The target, an actinomycete demethylmenaquinone methyltransferase, has the sequence: MSEHDDGVPDLVAKAVDRARELEFGYSCEHPVGPLLATLAAAVPRRGRILELGTGAGVGVAWIVSGLSGRADVTVRTVELDAALAAEVAVDLPEWVEVITGDGEALLPGLGRFDLIFADAPAGKWSGLELTLDAVRPGGMLIVDDMDLDQYANPDHRASTAAVRTTLTTDPRLVTTELPVGSGIILATRRG

The starting minibinder, 64 residues long, is: SREEKIRIMKAILDDAYGDYKKERNKFIKKIEESGEEGVEESKKRVARLEKRMKQAKAAYDALS

Here is the predicted structure of the unmutated complex.
């Protein structure tokens, strides 16, 4: 029996309302939100999911929505802004762990995950190898903000290009780039 | 290196800040010219850019 079903559509709606109030906009704009929910549904029994960059909570709400009927999955979401983390935690199911801190500093101690959503600079432009180390064999990684056309600063463009090169050439990964939203890279770590 | 990490985070922040300001100025100009009708896409872009700017600022400040 799933204790997650009753609040899942409401959780996404609440997170979207919070994003509007905070002027964060819609994290996980179509189709990224449904993609997260779809991938969350596919994690194995006793699977573990990590989000780096909670924001207003839209991403983790989509993840939880994909876990309808699952009481065996662990979800952790990391947010650097303590006040924002506390606000979001109030509206999430108690079993979702909202962690305040720097994702890059925390990653070595967080364990390994079947799904990681990298939605913050930490673990993406800084500390990418820590994120890759945290993906279990057979697990998946989703990285947003990878479209170079968004960036003018040469160092930012070079760093983003380096992230894309790492993710598309690492022999541990099977990778595709999706031209949706802010540029999504989806990768599976080979078993 | 730590110095390279700080440089990259500063670059991310610079882009986020500049992009937010440019798009916000465009949004304001559209409202002045056309009112609030037909600005939904611009509003979404402004909100997305503000999120990136706030995240980048927090990450950069944490390094200092």
């Amino acid at each position: 029996m799933s204790e997650h079903d009753d609040g899942v559509p409401d959780l996404v709606a609440k997170a979207v309302d919070r994003a509007r109030e905070l002027e964060f906009g819609y994290s996980c704009e179509h189709p990224v939100g449904p993609l997260l929910a779809t991938l969350a549904a596919a994690v194995p029994r006793r699977g573990r999911i990590l989000e780096l960059g909670t924001g207003a909570g839209v991403g983790v709400a989509w993840i939880v929505s994909g876990l309808s009927g699952r009481a065996d999955v662990t979800v952790r979401t990391v947010e650097l802004d303590a006040a924002l983390a506390a606000e979001v935690a109030v509206d999430l199911p108690e079993w979702v762990e909202v962690i305040t801190g720097d994702g890059e500093a925390l990653l070595p101690g967080l364990g390994r995950f079947d799904l990681i959503f990298a939605d913050a600079p930490a673990g993406k432009w800084s500390g990418l190898e820590l994120t890759l180390d945290a993906v279990r064999p057979g697990g998946m990684l989703i990285v947003d903000d990878m479209d170079l056309d968004q960036y003018a600063n040469p160092d930012h463009r070079a760093s983003t290009a380096a992230v894309r090169t790492t993710l598309t050439t690492d022999p541990r990964l099977v990778t595709t780039e999706l031209p949706v939203g802010s540029g999504i890279i989806l990768a599976t770590r080979r078993g | 290196s730590r110095e390279e990490k700080i440089r990259i985070m500063k670059a991310i922040l610079d882009d986020a800040y500049g992009d937010y300001k440019k798009e916000r100025n465009k949004f304001i100009k559209k409202i002045e010219e056309s009112g609030e009708e037909g600005v939904e896409e611009s509003k979404k872009r402004v909100a997305r850019l503000e999120k990136r700017m706030k995240q980048a600022k927090a990450a950069y400040d944490a390094l200092s």

The binder's first helix lies against the target's Trp125 and its Tyr151 to His156 stretch. The second runs past the target's loops around Tyr26, Asp119 and Asp145. All structures and binding outcomes here are computed, and none is measured in an assay. Each trial alters the incumbent, the best binder so far.

## Trial 1

What follows from changing isoleucine 12 to serine, glutamine 55 to histidine and alanine 62 to phenylalanine? The originals contact the target's Trp125 and His156, Asp119 backbone, and Leu80, respectively.

The variant ranks far lower and cannot be placed reliably. Lost hydrophobic packing or added bulk could be responsible.

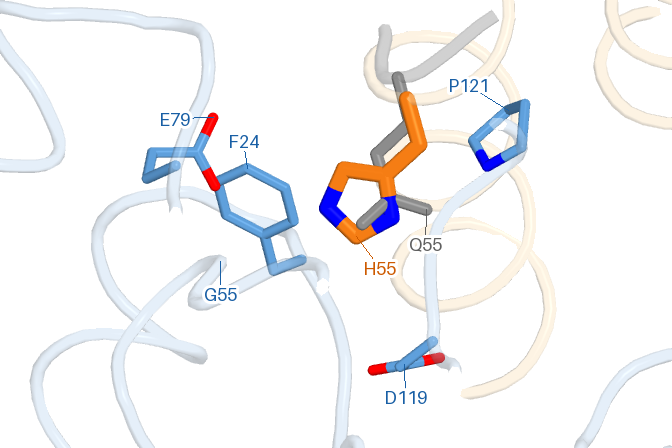
Glutamine 55 to histidine, overlaid on the earlier pose near target Asp119 and Pro121, with the old side chain gray, the new orange and target residues blue. Each close-up shows one of several predicted models, with close polar atoms joined by dashes; some don't hold up in repeat predictions, and the text doesn't count them.

## Trial 2

Lys51 hydrogen-bonds to target Ser27 and pairs with target Asp119. How does lysine 51 to phenylalanine fare?

Predicted affinity rises, making this the incumbent. The ring rests against the target's Phe24, Gly25 and Gly55. Burying nonpolar surface apparently outweighs the lost polar contacts, including hydrogen bonds from binder Arg52 and Gln55.

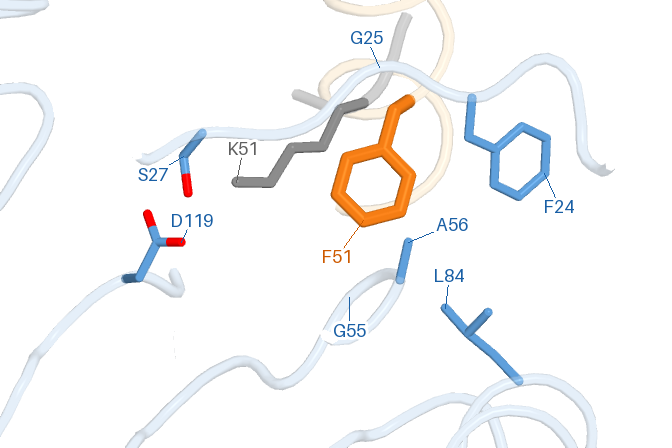
Lysine 51 to phenylalanine, with target Phe24, Gly25, Ser27, Gly55 and Asp119.

## Trial 3

Ile8, in the first helix, leans on target Ser159. What does isoleucine 8 to histidine do?

The predicted effect is strongly negative, with no dependable pose. A polar ring may fit poorly where an aliphatic side chain sat.

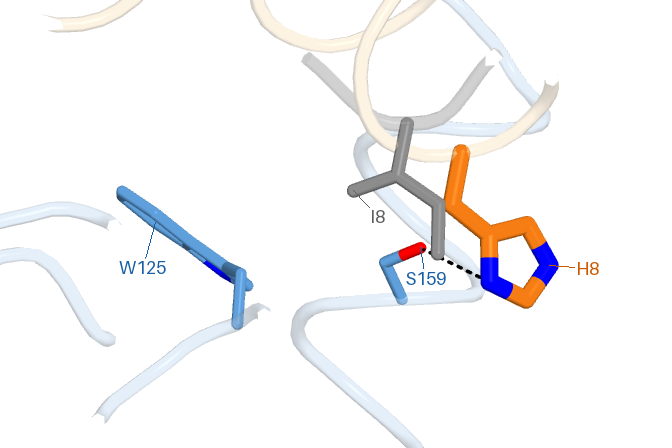
Isoleucine 8 to histidine, with target Trp125 and Ser159.

## Trial 4

What about alanine 11 to glycine, isoleucine 12 to leucine and alanine 59 to glycine? Ala11 nestles against target Asn153, Asp155 and His156, Ile12 meets target Trp125 and His156, and Ala59 grazes target Leu80.

This scores below the incumbent. Leu12 keeps its partners and adds target Pro121, but both glycines lose contact. Glycine also tends to loosen helices, which may contribute.

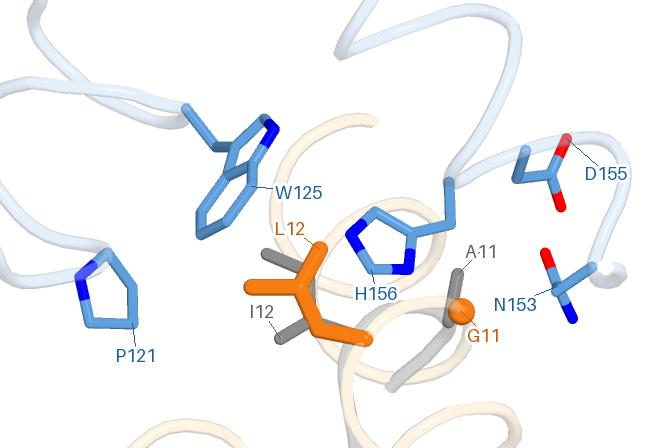
Isoleucine 12 to leucine and alanine 11 to glycine, with target Trp125, Asn153 and His156.

## Trial 5

In the second helix, Glu50 brushes target Glu23, Arg52 pairs with target Asp145, and Ala56 has no stable partner. What comes of glutamate 50 to lysine, arginine 52 to lysine and alanine 56 to arginine?

The modelled interface improves, and all three are kept. The pose shifts, and Lys50 has no lasting contact. Lys52 retains the salt bridge, while Arg56 reaches target Pro121 and Asp145. Extra positive charge at that aspartate plausibly helps, despite target Lys124 nearby.

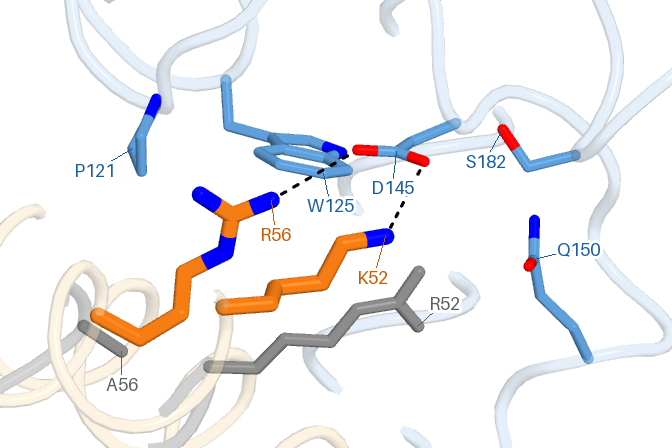
Alanine 56 to arginine and arginine 52 to lysine, with target Pro121 and Asp145.

## Trial 6

Do isoleucine 28 to glutamate, lysine 44 to glutamate and lysine 54 to phenylalanine matter, when none of the originals holds a steady target contact?

The variant ranks higher and becomes the incumbent. Of the new residues, only Glu44 engages, pairing with target Arg20, so charge complementarity is a likely contributor. The pose also shifts: binder Gln55 regains the target's Asp119 backbone, and Arg56 moves onto target Trp125.

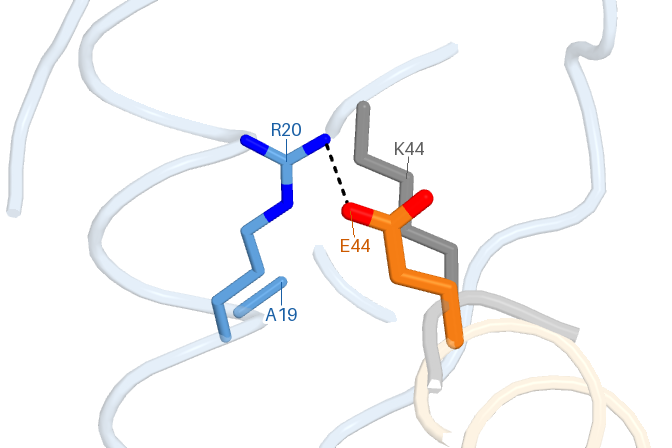
Lysine 44 to glutamate, with target Ala19 and Arg20.

## Trial 7

Arg7 pairs with target Asp155, and Arg56 with target Asp145. Asp15 hydrogen-bonds to the target's His156 and the backbone of Ala152 and Asn153. Where do arginine 7 to lysine, aspartate 15 to serine and arginine 56 to tyrosine lead?

Predicted affinity falls sharply. Ser15 keeps the histidine bond but misses the backbone, Lys7 disengages, and Tyr56 packs without a salt bridge. These polar losses probably add up.

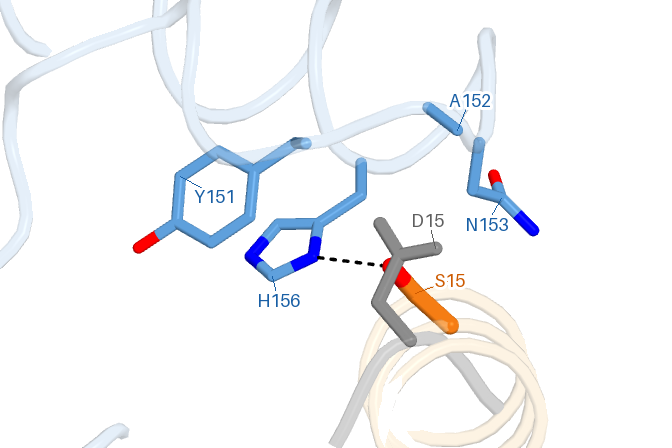
Aspartate 15 to serine, with target Tyr151, Ala152, Asn153 and His156.

## Trial 8

How does the binder take glycine 38 to asparagine in its loop, plus valine 46 to alanine, alanine 47 to glycine and leucine 49 to alanine? Only Ala47 engages the target, through a backbone hydrogen bond to Gly25.

The result scores above the incumbent and replaces it. Gly47 keeps that bond, while binder Glu44, Arg48 and Lys50 gain contacts along the target's Phe24 to Tyr26 loop. Smaller side chains may let the helix settle closer, though no substitution can be credited alone.

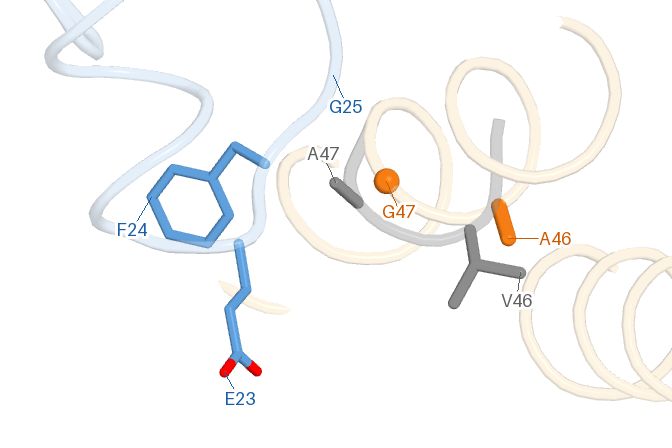
Alanine 47 to glycine and valine 46 to alanine, with target Glu23, Phe24 and Gly25.

## Trial 9

Arg48 binds the target's Tyr26 backbone and Glu29, Lys50 now pairs with target Glu23, and Ala59 touches target Pro121. What is the effect of arginine 48 to lysine, lysine 50 to glutamate and alanine 59 to lysine?

The modelled interface deteriorates. Lys59 gains salt bridges to target Asp102 and Glu104, but Lys48 drops the backbone bond and Glu50 disengages. Binder Phe54 also leaves target Phe24 and Asp81, where it had settled. The losses seem to outweigh the gains.

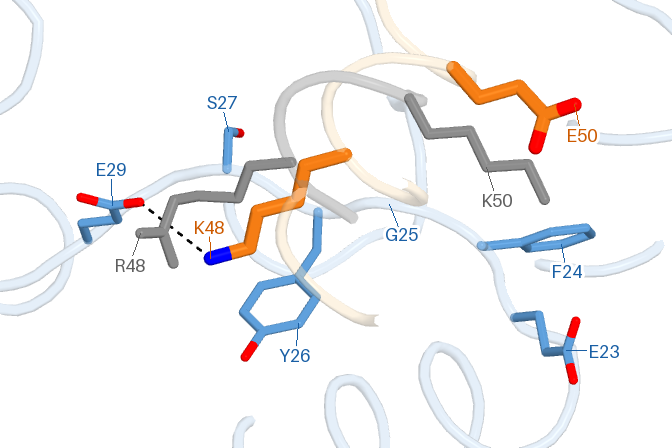
Arginine 48 to lysine and lysine 50 to glutamate, with target Glu23, Tyr26 and Glu29.

## Trial 10

Lys5 forms a salt bridge with target Glu104. What happens with lysine 5 to tyrosine?

The design ranks lower. Tyr5 lies against target Ser126, probably a poor exchange for the charge pair, and the second helix loses its hydrogen bonds to target Tyr26.

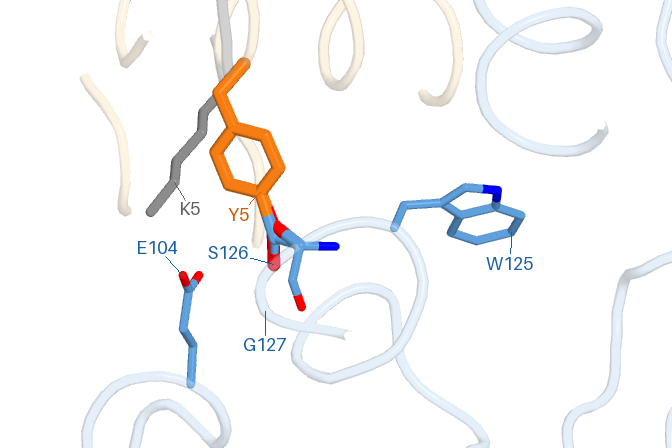
Lysine 5 to tyrosine, with target Glu104 and Ser126.

## Trial 11

What do arginine 48 to lysine, phenylalanine 51 to histidine and arginine 56 to asparagine bring? The originals contact target Tyr26 and Glu29, Phe24 and Gly55, and Trp125 and Asp145, respectively.

Predicted affinity falls steeply. Lys48 again misses the backbone bond, His51 puts a more polar ring in the same spot, and Asn56 only skims target Pro121. Each could contribute.

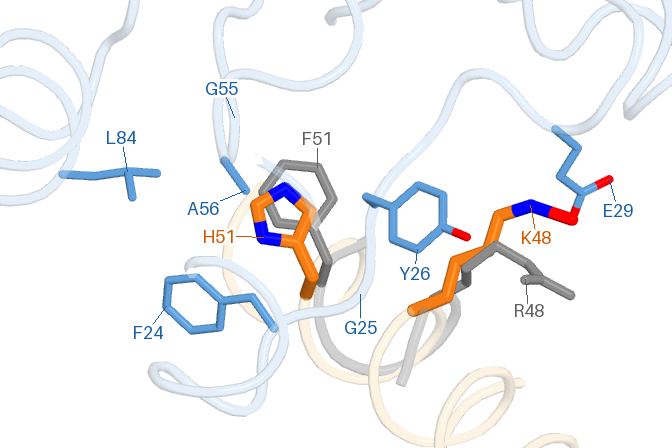
Arginine 48 to lysine and phenylalanine 51 to histidine, with target Phe24, Tyr26, Glu29 and Gly55.

## Trial 12

Arg7 and Arg56 pair with target aspartates, Ile12 sits on target Trp125, and Phe54 on target Phe24. How do arginine 7 to lysine, isoleucine 12 to phenylalanine, phenylalanine 54 to arginine and arginine 56 to valine combine?

They score far below the incumbent. With no trustworthy pose, contacts cannot show why.

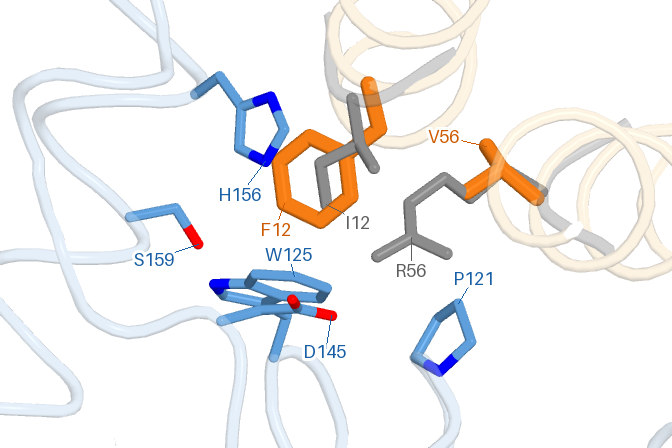
Isoleucine 12 to phenylalanine and arginine 56 to valine, with target Trp125, Asp145 and His156.

## Trial 13

What results from isoleucine 8 to asparagine, isoleucine 12 to tryptophan and arginine 48 to leucine? Ile8 now only grazes target Ser159, Ile12 meets target Trp125 and His156, and Arg48 binds target Tyr26 and Glu29.

The predicted effect is heavily negative, and the pose uncertain. Leucine cannot replace arginine's polar bonds, and tryptophan may crowd its neighbors.

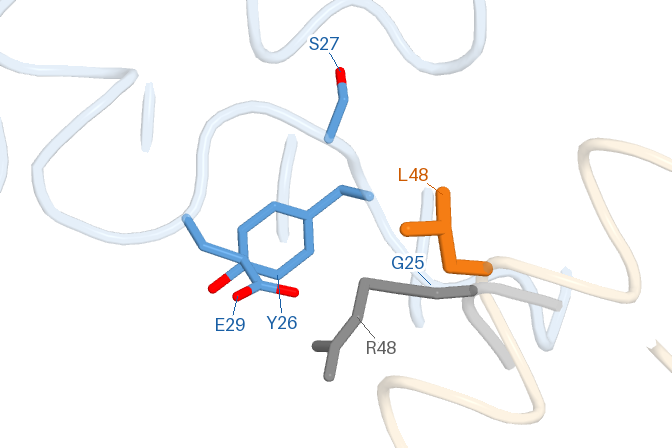
Arginine 48 to leucine, with target Gly25, Tyr26 and Glu29.

## Trial 14

Ile12 rests on target Trp125, Phe54 on target Phe24, and Gln55 bonds to the target's Asp119 backbone. What about isoleucine 12 to tryptophan, phenylalanine 54 to tyrosine and glutamine 55 to phenylalanine?

This ranks much lower, without a reliable placement. All three add bulk, and Phe55 has no side-chain hydrogen-bond donor, but the cause is unresolved.

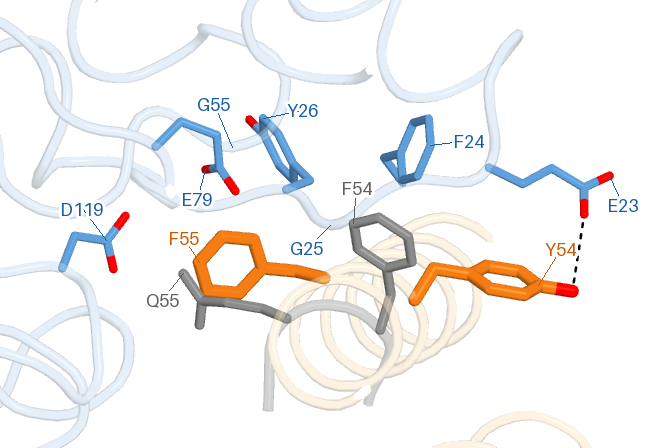
Glutamine 55 to phenylalanine and phenylalanine 54 to tyrosine, with target Phe24 and Asp119.

## Trial 15

How does isoleucine 12 to valine fare alone, at the contact with target Trp125 and His156?

Predicted affinity is essentially unchanged, so the incumbent stays. Valine reaches the same partners, suggesting that a slightly smaller branched side chain suffices.

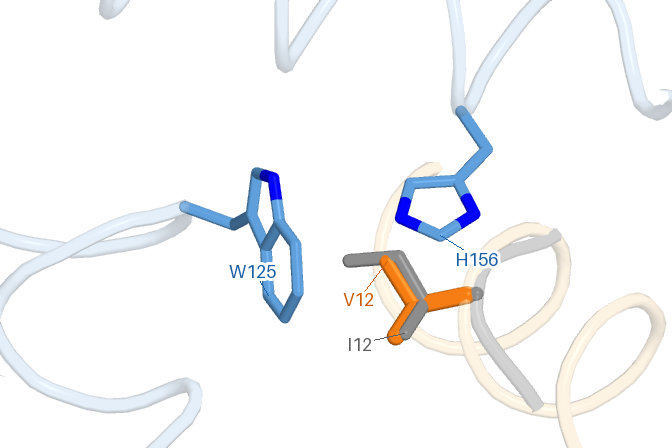
Isoleucine 12 to valine, with target Trp125 and His156.

## Trial 16

Ala11 sits against target Asn153, Asp155 and His156, Glu40 has no steady partner, and Phe54 contacts target Phe24 and Asp81. What follows from alanine 11 to leucine, glutamate 40 to leucine and phenylalanine 54 to lysine?

The modelled interface deteriorates severely, leaving no credible pose. Crowding at position 11 or losing the ring at 54 might explain it.

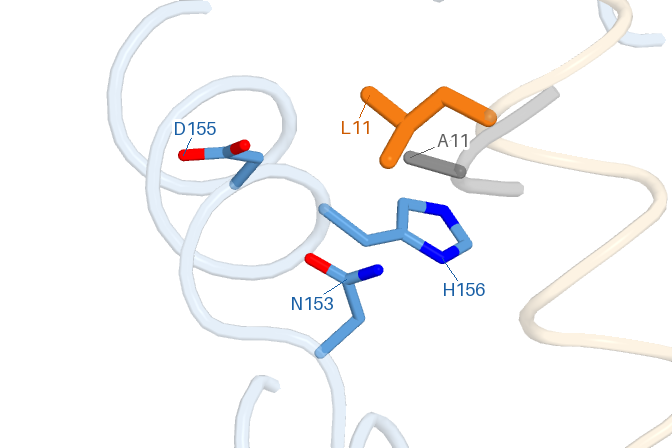
Alanine 11 to leucine, with target Asn153, Asp155 and His156.

## What the predictions favor

The best design carries the substitutions from trials 2, 5, 6 and 8. It ranks far above the start, with a confidently predicted interface: SREEKIRIMKAILDDAYGDYKKERNKFEKKIEESGEENVEESKERAGRAKFKMFQRKAAYDALS

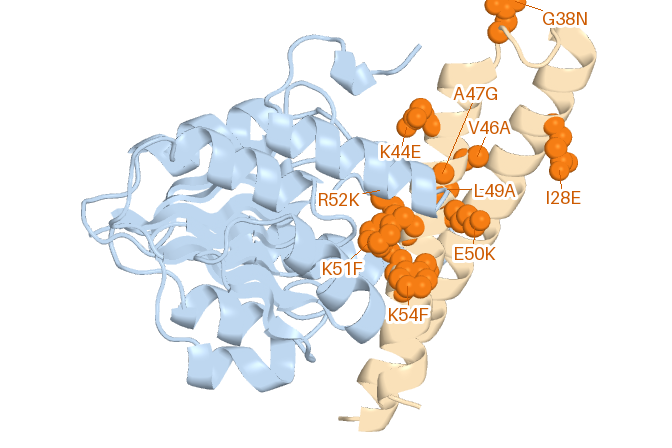
The final complex, with the target pale blue, the binder pale orange and changed side chains as orange spheres.

On the binder's first helix, the predictions favor alanine at 11, isoleucine or valine at 12 against target Trp125, and Asp15 bonding to the target's Ala152 and Asn153 backbone. Lys5 and Arg7 complement target Glu104 and Asp155.

On the second, they favor Phe51 against target Phe24, with Phe54 alongside, Gly47 at the target's Gly25, and Gln55 at its Asp119 backbone. Charges should match their neighbors: Glu44 for target Arg20, Arg48 for target Glu29, Lys50 for target Glu23, and Lys52 and Arg56 for target Asp145.

The clearest things to avoid, each tested alone, are histidine at 8 and tyrosine at 5. Bulk at 11, aromatics at 12 or 55, and replacing Asp15, Arg48 or Arg56 also look unfavorable, though that evidence comes only from combined substitutions.